Shaping an antibody against Cas2

How does an antibody hold a surface where flexible, positively charged side chains mingle with aromatic and greasy ones? It must cover nonpolar patches while finding partners for the polar groups it buries. That is the problem posed by this site on the CRISPR-associated endoribonuclease Cas2 from Mycoplasmoidaceae. All structures and binding effects here come from computation, not measurement.

Target: MRIIVMFDLPCTESKERKEYTIFHKELIKNGYTMIQYSIYSKIINFKEKTDSEIDKLKRKLPNDGNIRVLVITDKQYSDMRVILGNKNINEIYNSSERYVKI

Starting antibody Fv: VH: QVQLPESGPRLVKPSETLSLTCSVSGESINSQLAAWTWIRQHPGKGLEWIGNIFYNGNTNYSPSLKTRLTISIDTSKNQFYLRLNSATAADTAVYYCARWSIFMAGDVILYSGNPVWGQGTTVTVSS VL: DIVMTQSPLSLPVTPGEPASISCRSSQSFDDSDGFGLFDWYLQKPGQSPQLLIYLDDITASGVPDRFSGSGSGTYFTLKISRVEAEDVGVYYCMQSTQLPLTFGQGTKVEIK

Co-folded model of the target and the binder:
């Protein structure tokens, strides 16, 4: 299972950018990997762990913005299509499939 | 595994252009999550950030080097380059390329650490 | 430019004992635009620098948990709970809050 965290946070004032940075740091500390700007993923063993993961994130929420959480299967994650650009190194190492091309 | 070997002349004459190539493997240089970076280390001294280039060709340069410095990118070769004009003995250093992780908070780019470093190449500027 | 000042510049250590290195910034990161990003690097002899700690206190992947970072304002500390012989080299602090990215002058750690 993969938990996907997606957000849109205000970042125009210095206090807002500080809160953005704190939330980014909190995601990294809880084992999330950034796959795009403001889109993070984490492998979880069971769907039942979703509420505990959300509760961990709620401890250090920014004061404003929109944060969404979606749980998908490893198969659904691996089937994600990149229609512009390339997968970054974090996606390559967190994939259920190994893409080692010479 | 991302690898970033540096290549180029090891000896440069004063007033000539110092030119280096960083060849990136294991990741596309077209990554939006990276700043493709040059760092140097002078003999017996610490580390100095030179500048970086992003996938879209935008650059940030150290103010002390900006007037002599050009960093460029070639996505078809998966390479980025350093050119430092009018070399002097003060430019003698070990030159590293690095992949620096970034994220954006609005329009502000934040350099979040977690770099991958090349092995470094020594460039000597002397007659 | 933000100046990063390390102390001590030379640190002889005995394996098994704790060690601590400090770094002071010329500007506070706590009150800057919320972007206080502070790293610690180890450069072992003949090697490229290696990330130990990033984002002030996050241990990098593969780095032993005997390494820890802390600090706020203008003052930041790297601690090694039990020094090992493999920990010798030059330690650098770095700020990535604003350009240019700037490093401390280094702390040489060596066995007594």
């Amino acid at each position: 299972m993969r938990i996907i965290v997606m957000f849109d946070l205000p970042c125009t004032e210095s206090k807002e950018r500080k809160e953005y940075t704190i939330f980014h740091k909190e995601l990294i500390k809880n084992g999330y990997t950034m796959i795009q700007y403001s889109i993070y993923s984490k492998i979880i063993n069971f769907k039942e762990k979703t509420d505990s993961e959300i509760d961990k994130l709620k401890r250090k929420l920014p004061n404003d913005g929109n944060i969404r959480v979606l749980v998908i299967t490893d198969k659904q994650y691996s089937d994600m299509r990149v229609i512009l650009g390339n997968k970054n190194i974090n996606e390559i190492y967190n994939s259920s499939e190994r893409y080692v091309k010479i | 595994q991302v690898q970033l070997p540096e290549s180029g002349p090891r000896l440069v004459k004063p007033s000539e252009t110092l030119s280096l190539t960083c060849s990136v493997s294991g990741e596309s240089i077209n990554s939006q999550l990276a700043a493709w970076t040059w760092i140097r280390q002078h003999p017996g001294k610490g580390l100095e950030w030179i500048g970086n280039i992003f996938y879209n060709g935008n650059t940030n340069y150290s103010p002390s080097l900006k007037t002599r410095l050009t960093i460029s990118i070639d996505t078809s070769k998966n390479q980025f380059y350093l050119r430092l004009n009018s070399a002097t003995a003060a430019d003698t250093a070990v030159y590293y390329c690095a992949r620096w992780s970034i994220f954006m908070a609005g329009d502000v780019i934040l350099y979040s650490g977690n770099p991958v470093w090349g092995q470094g190449t020594t460039v000597t500027v002397s007659s | 430019d933000i100046v990063m000042t390390q102390s001590p510049l030379s640190l002889p250590v005995t394996p098994g004992e704790p060690a601590s290195i400090s770094c002071r910034s010329s500007q506070s990161f706590d009150d800057s635009d919320g972007f206080g990003l502070f790293d610690w690097y180890l450069q072992k002899p003949g090697q490229s620098p290696q990330l130990l700690i990033y984002l002030d206190d996050i241990t990098a992947s593969g780095v032993p948990d005997r390494f820890s970072g802390s600090g706020s304002g203008t003052y930041f500390t790297l601690k090694i709970s039990r020094v090992e012989a493999e920990d010798v080299g030059v330690y650098y602090c770095m700020q990535s809050t604003q350009l240019p990215l700037t490093f401390g002058q280094g702390t040489k750690v060596e066995i007594k």

H: and L: mark the antibody's heavy and light chains, each numbered sequentially; unprefixed residues belong to the target. Each mutant is made from, and compared with, the best design so far, called the parent.

If H:Ala105Pro is made, does binding suffer? Result: No, binding is predicted to improve. In the third heavy-chain loop, alanine touches only Tyr20, whereas proline also reaches Cys11 and Arg17. Its ring probably adds nonpolar contact and stiffens the loop, outweighing a lost hydrogen bond from the H:Met104 backbone to Tyr20. This mutant becomes the parent.

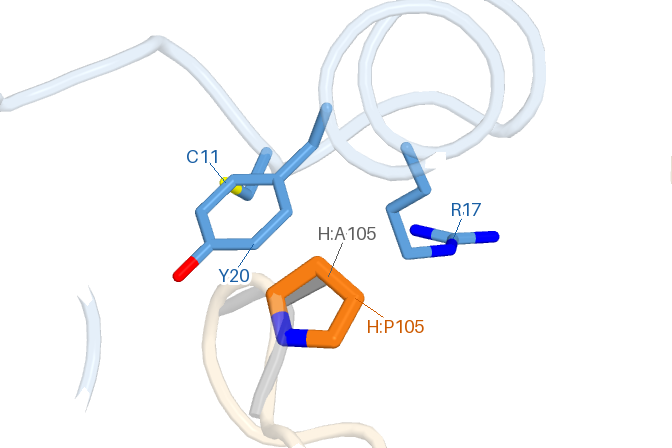
H:Ala105Pro beside Cys11, Arg17 and Tyr20, with the old side chain gray, the new one orange and target residues blue. These views use one predicted model apiece and draw its polar contacts as dashes; the discussion ignores those that don't recur across predictions.

What happens when the antibody carries L:Phe35Arg + L:Leu55Tyr? Result: Predicted binding deteriorates sharply. In the parent, L:Phe35 rests against Lys18 and Thr21, while L:Leu55 touches Lys25 and hydrogen-bonds to it through the backbone. The mutant cannot be placed reliably, so charge repulsion from arginine or crowding by tyrosine remains a guess. Both swaps are dropped.

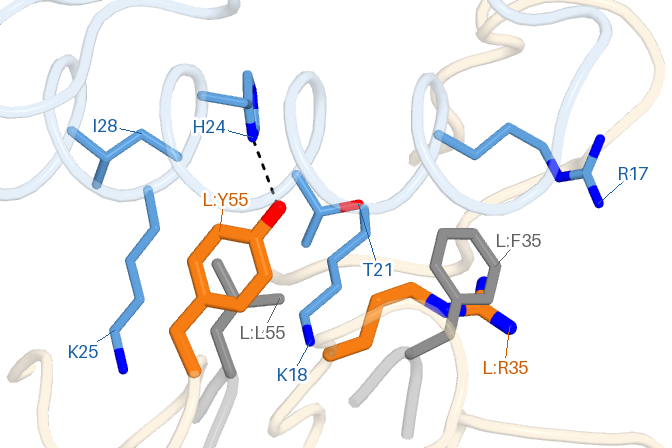
L:Phe35Arg + L:Leu55Tyr near Lys18, Thr21 and Lys25.

Suppose we introduce H:Phe103Tyr: how does binding respond? Result: Predicted binding stays about level. Either ring nestles among Tyr20, Thr21, His24 and Met34. The new hydroxyl hydrogen-bonds to Thr21, and H:Ser112 gains a bond to His24, but these may only repay the cost of shedding water. The parent stays.

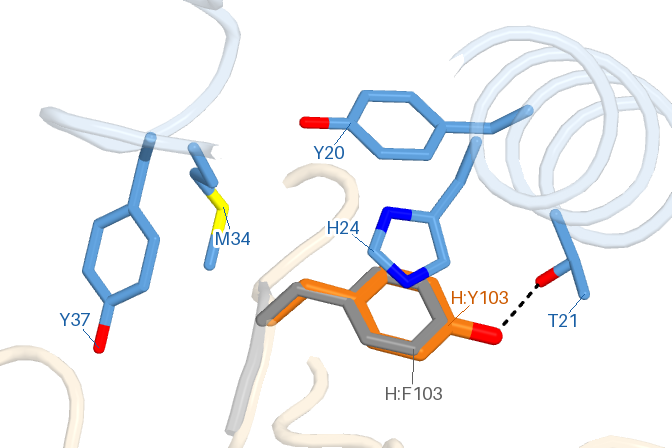
H:Phe103Tyr among Tyr20, Thr21, His24 and Met34.

What would you anticipate from H:Phe103Ser + H:Leu110Phe + L:Asp56Tyr? Result: A large predicted decline. Serine trades the ring's broad contact for a hydrogen bond to Tyr20. H:Phe110 meets Tyr20 where leucine only grazed Thr21, and L:Tyr56, like the aspartate, scarcely reaches Lys25. The antibody shifts, losing contact at Ile35 and Arg17. The missing ring is a plausible, unisolated cause, and nothing is kept.

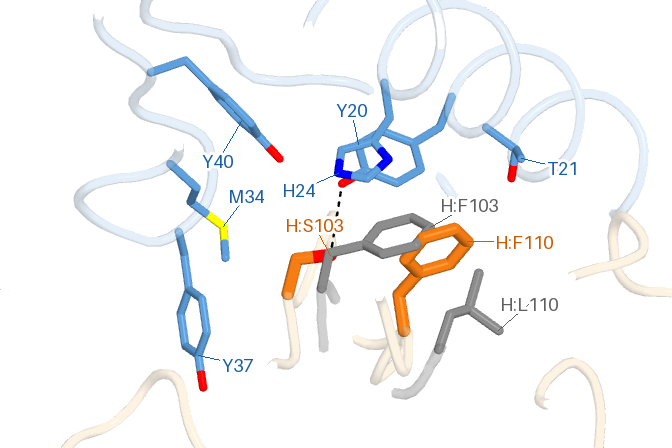
H:Phe103Ser + H:Leu110Phe near Tyr20, Thr21, His24 and Met34.

How does H:Phe103His + L:Tyr54Phe affect complex formation? Result: It is predicted to be strongly disfavoured. Histidine hydrogen-bonds to Tyr20 and His24 but lies against only His24 and Met34, while framework position L:54 touches Ile28 with either ring. The antibody again shifts, loosening at Ile35 and Arg17. A smaller, more polar ring may fill the pocket poorly, though the lost light-chain hydroxyl could also matter. The parent stays.

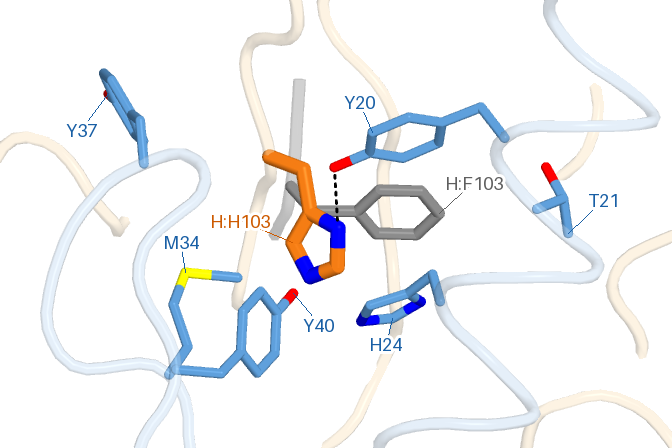
H:Phe103His among Tyr20, His24 and Met34.

Is H:Leu110Ser + L:Leu55Arg predicted to bind more strongly? Result: No, it appears to bind far more weakly. H:Leu110 only brushes Thr21 in the parent, whereas L:Leu55 sits against Lys25, where another positive charge could be repelled. With no trustworthy model of this complex, that explanation is tentative. Neither swap is kept.

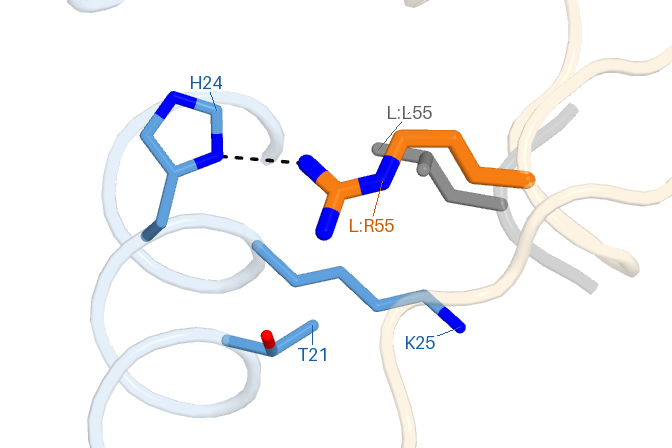
L:Leu55Arg near Thr21, His24 and Lys25.

Would binding suffer with H:Ser31Asn + H:Phe54Leu + H:Ile102Thr? Result: No, it is expected to improve. H:Ser31 grazes Asn88, and neither replacement at H:31 or H:54 makes steady contact here. H:Ile102 only skims Met34 and Tyr37, but threonine lies against Tyr37 and hydrogen-bonds to it. The antibody resettles, bonding the H:Phe103 backbone to Tyr20 and moving H:Met104 from Tyr37 toward Cys11 and Arg17. Threonine's hydroxyl is a likely contributor, though this mutant cannot separate the swaps. All three enter the parent.

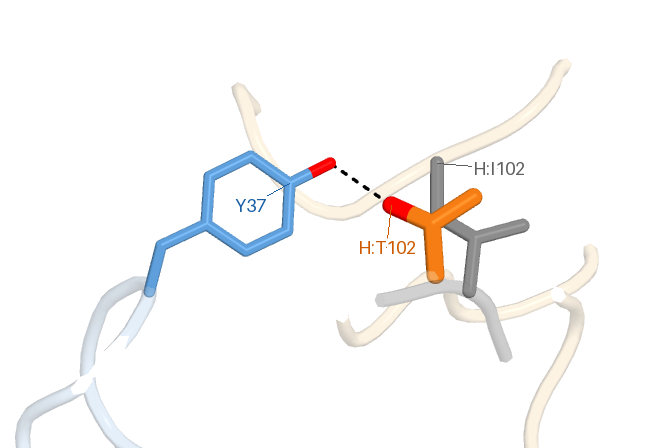
H:Ile102Thr beside Tyr37.

What happens with H:Phe103Lys + L:Asp33Trp? Result: Computed binding deteriorates greatly. Lysine loses the ring's snug fit and the backbone bond to Tyr20, and tryptophan gives up a salt bridge to Lys18. The antibody shifts, pulling H:Pro105 off Tyr20 and H:Val108 off Arg17. A charge probably suits the ring's pocket badly, but either swap could contribute. Both are discarded.

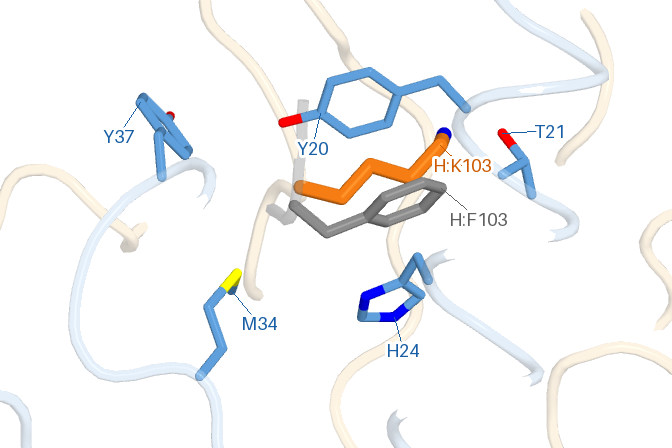
H:Phe103Lys near Tyr20, Thr21, His24 and Met34.

If we introduce H:Met104Phe, how does binding respond? Result: It stays put in the prediction. Both side chains cover Cys11, Arg17 and Tyr20, suggesting that either nonpolar shape serves this patch. Methionine is retained.

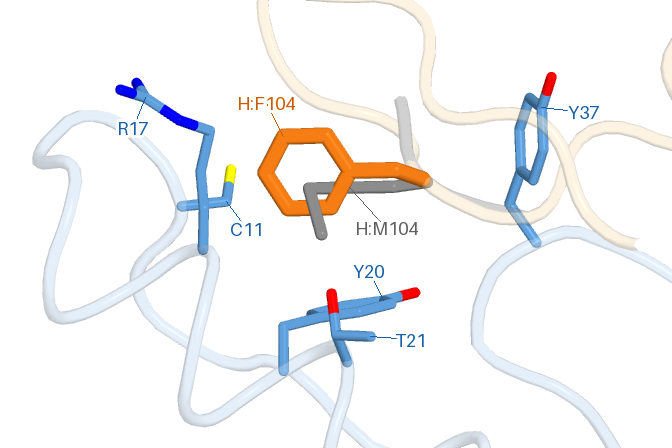
H:Met104Phe against Cys11, Arg17 and Tyr20.

What would you expect from H:Met104Ile + H:Val108Gln + L:Ile58Arg? Result: A predicted decline. Isoleucine preserves methionine's contacts, but glutamine largely loses valine's hold on Arg17. L:Arg58 keeps Lys29 while abandoning Lys25 and Ile28, and the L:Asp57 salt bridge to Lys25 breaks as backbone bonds to that lysine rearrange. Lost nonpolar contact and a charge among lysines are both plausible causes. The parent stays.

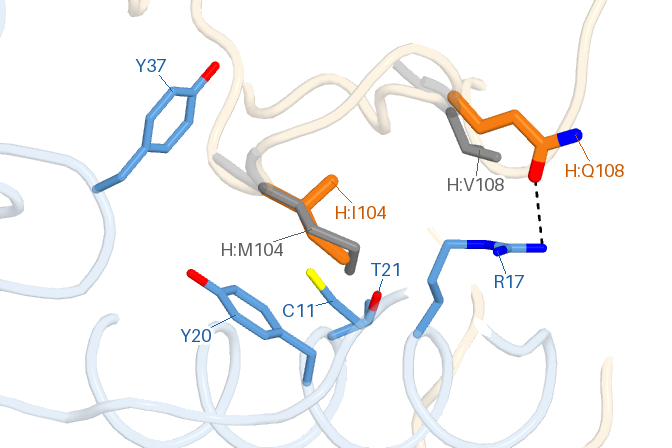
H:Met104Ile + H:Val108Gln near Cys11, Arg17 and Tyr20.

How does L:Ser32Asp affect complex formation? Result: It is predicted to be essentially unaffected. Serine, in the first light-chain loop, has no steady partner, while aspartate forms a salt bridge with Lys18. That may add little because L:Asp33 already pairs with this lysine. The swap is not kept.

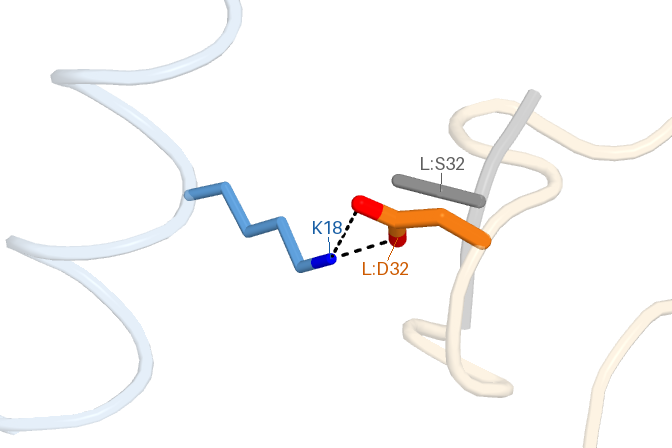
L:Ser32Asp beside Lys18.

Is H:Phe103Tyr + L:Asp33Pro predicted to bind more strongly? Result: Yes, it appears to. Tyrosine keeps the ring contacts and hydrogen-bonds to Thr21, although the backbone bond to Tyr20 goes. Proline surrenders the Lys18 salt bridge and only brushes Arg17. H:Leu33 regains Ile35, H:Pro105 regains Arg17, and H:Met104 returns to Tyr37. Tyrosine alone was neutral in an earlier parent, so the gain may reflect proline shaping its loop, the changed background, or both. The pair joins the parent.

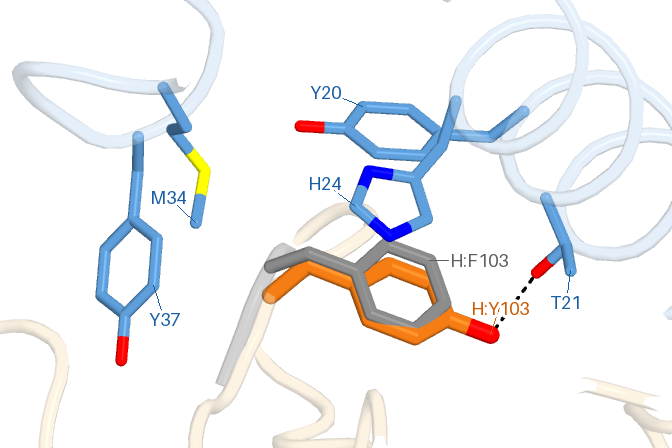
H:Phe103Tyr among Tyr20, Thr21, His24 and Met34.

Would binding suffer with H:Ser28Asp + H:Thr102Val + L:Leu37Arg? Result: Yes, severely, according to the prediction. Aspartate keeps serine's hydrogen bond to Asn86, but valine loses threonine's bond to Tyr37 and arginine loses leucine's contact with Thr21. The H:Tyr103 bond to Thr21 and the L:Asp57 bridge to Lys29 also vanish. Valine resembles threonine without the hydroxyl, making it one suspect. The parent stays.

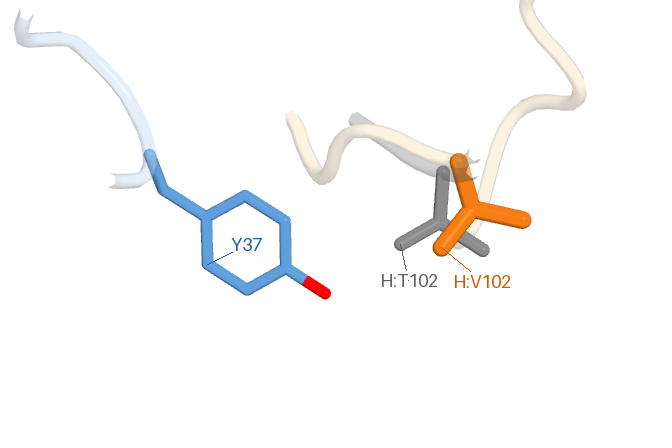
H:Thr102Val beside Tyr37.

What happens with H:Thr102Ile alone? Result: Predicted binding deteriorates sharply. Isoleucine cannot hydrogen-bond to Tyr37 and merely skims it and Met34. This isolates the position's importance and, alongside valine, suggests that the hydroxyl is what counts. Threonine stays.

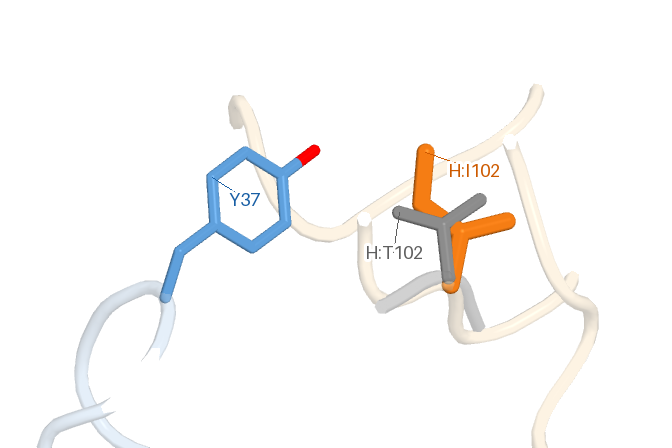
H:Thr102Ile beside Tyr37.

The best design, predicted to bind far better than the start, carries H:Ser31Asn + H:Phe54Leu + H:Ile102Thr + H:Phe103Tyr + H:Ala105Pro + L:Asp33Pro.

Final design: VH: QVQLPESGPRLVKPSETLSLTCSVSGESINNQLAAWTWIRQHPGKGLEWIGNILYNGNTNYSPSLKTRLTISIDTSKNQFYLRLNSATAADTAVYYCARWSTYMPGDVILYSGNPVWGQGTTVTVSS VL: DIVMTQSPLSLPVTPGEPASISCRSSQSFDDSPGFGLFDWYLQKPGQSPQLLIYLDDITASGVPDRFSGSGSGTYFTLKISRVEAEDVGVYYCMQSTQLPLTFGQGTKVEIK

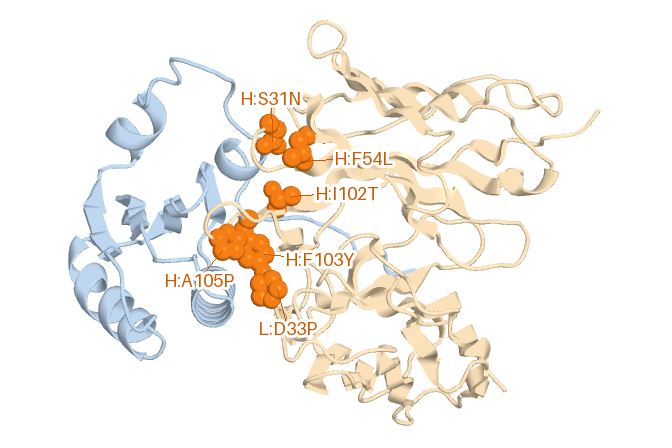
The final complex, with the target pale blue, the antibody pale orange and changed side chains as orange spheres.

So what does this target want? The predictions favour a third heavy-chain loop with threonine at H:102 bonding to Tyr37, phenylalanine or tyrosine at H:103 between Tyr20, His24 and Met34, a nonpolar side chain at H:104, and proline at H:105 against Arg17 and Tyr20. Around it, the modelled interface uses H:Leu33 along Met34 to Tyr37, nonpolar H:Val108, L:Phe35, L:Leu55 and L:Ile58 against the basic helix, and L:Asp57 paired with Lys25 and Lys29. The light-chain framework also surrounds Tyr99 in the final model, a contact no swap tests.

The predictions argue against purely nonpolar replacements at H:102. Less certainly, since these swaps came in groups, they disfavour serine, histidine or lysine at H:103 and light-chain arginines facing the basic helix. They also show no clear reward for another salt bridge to Lys18.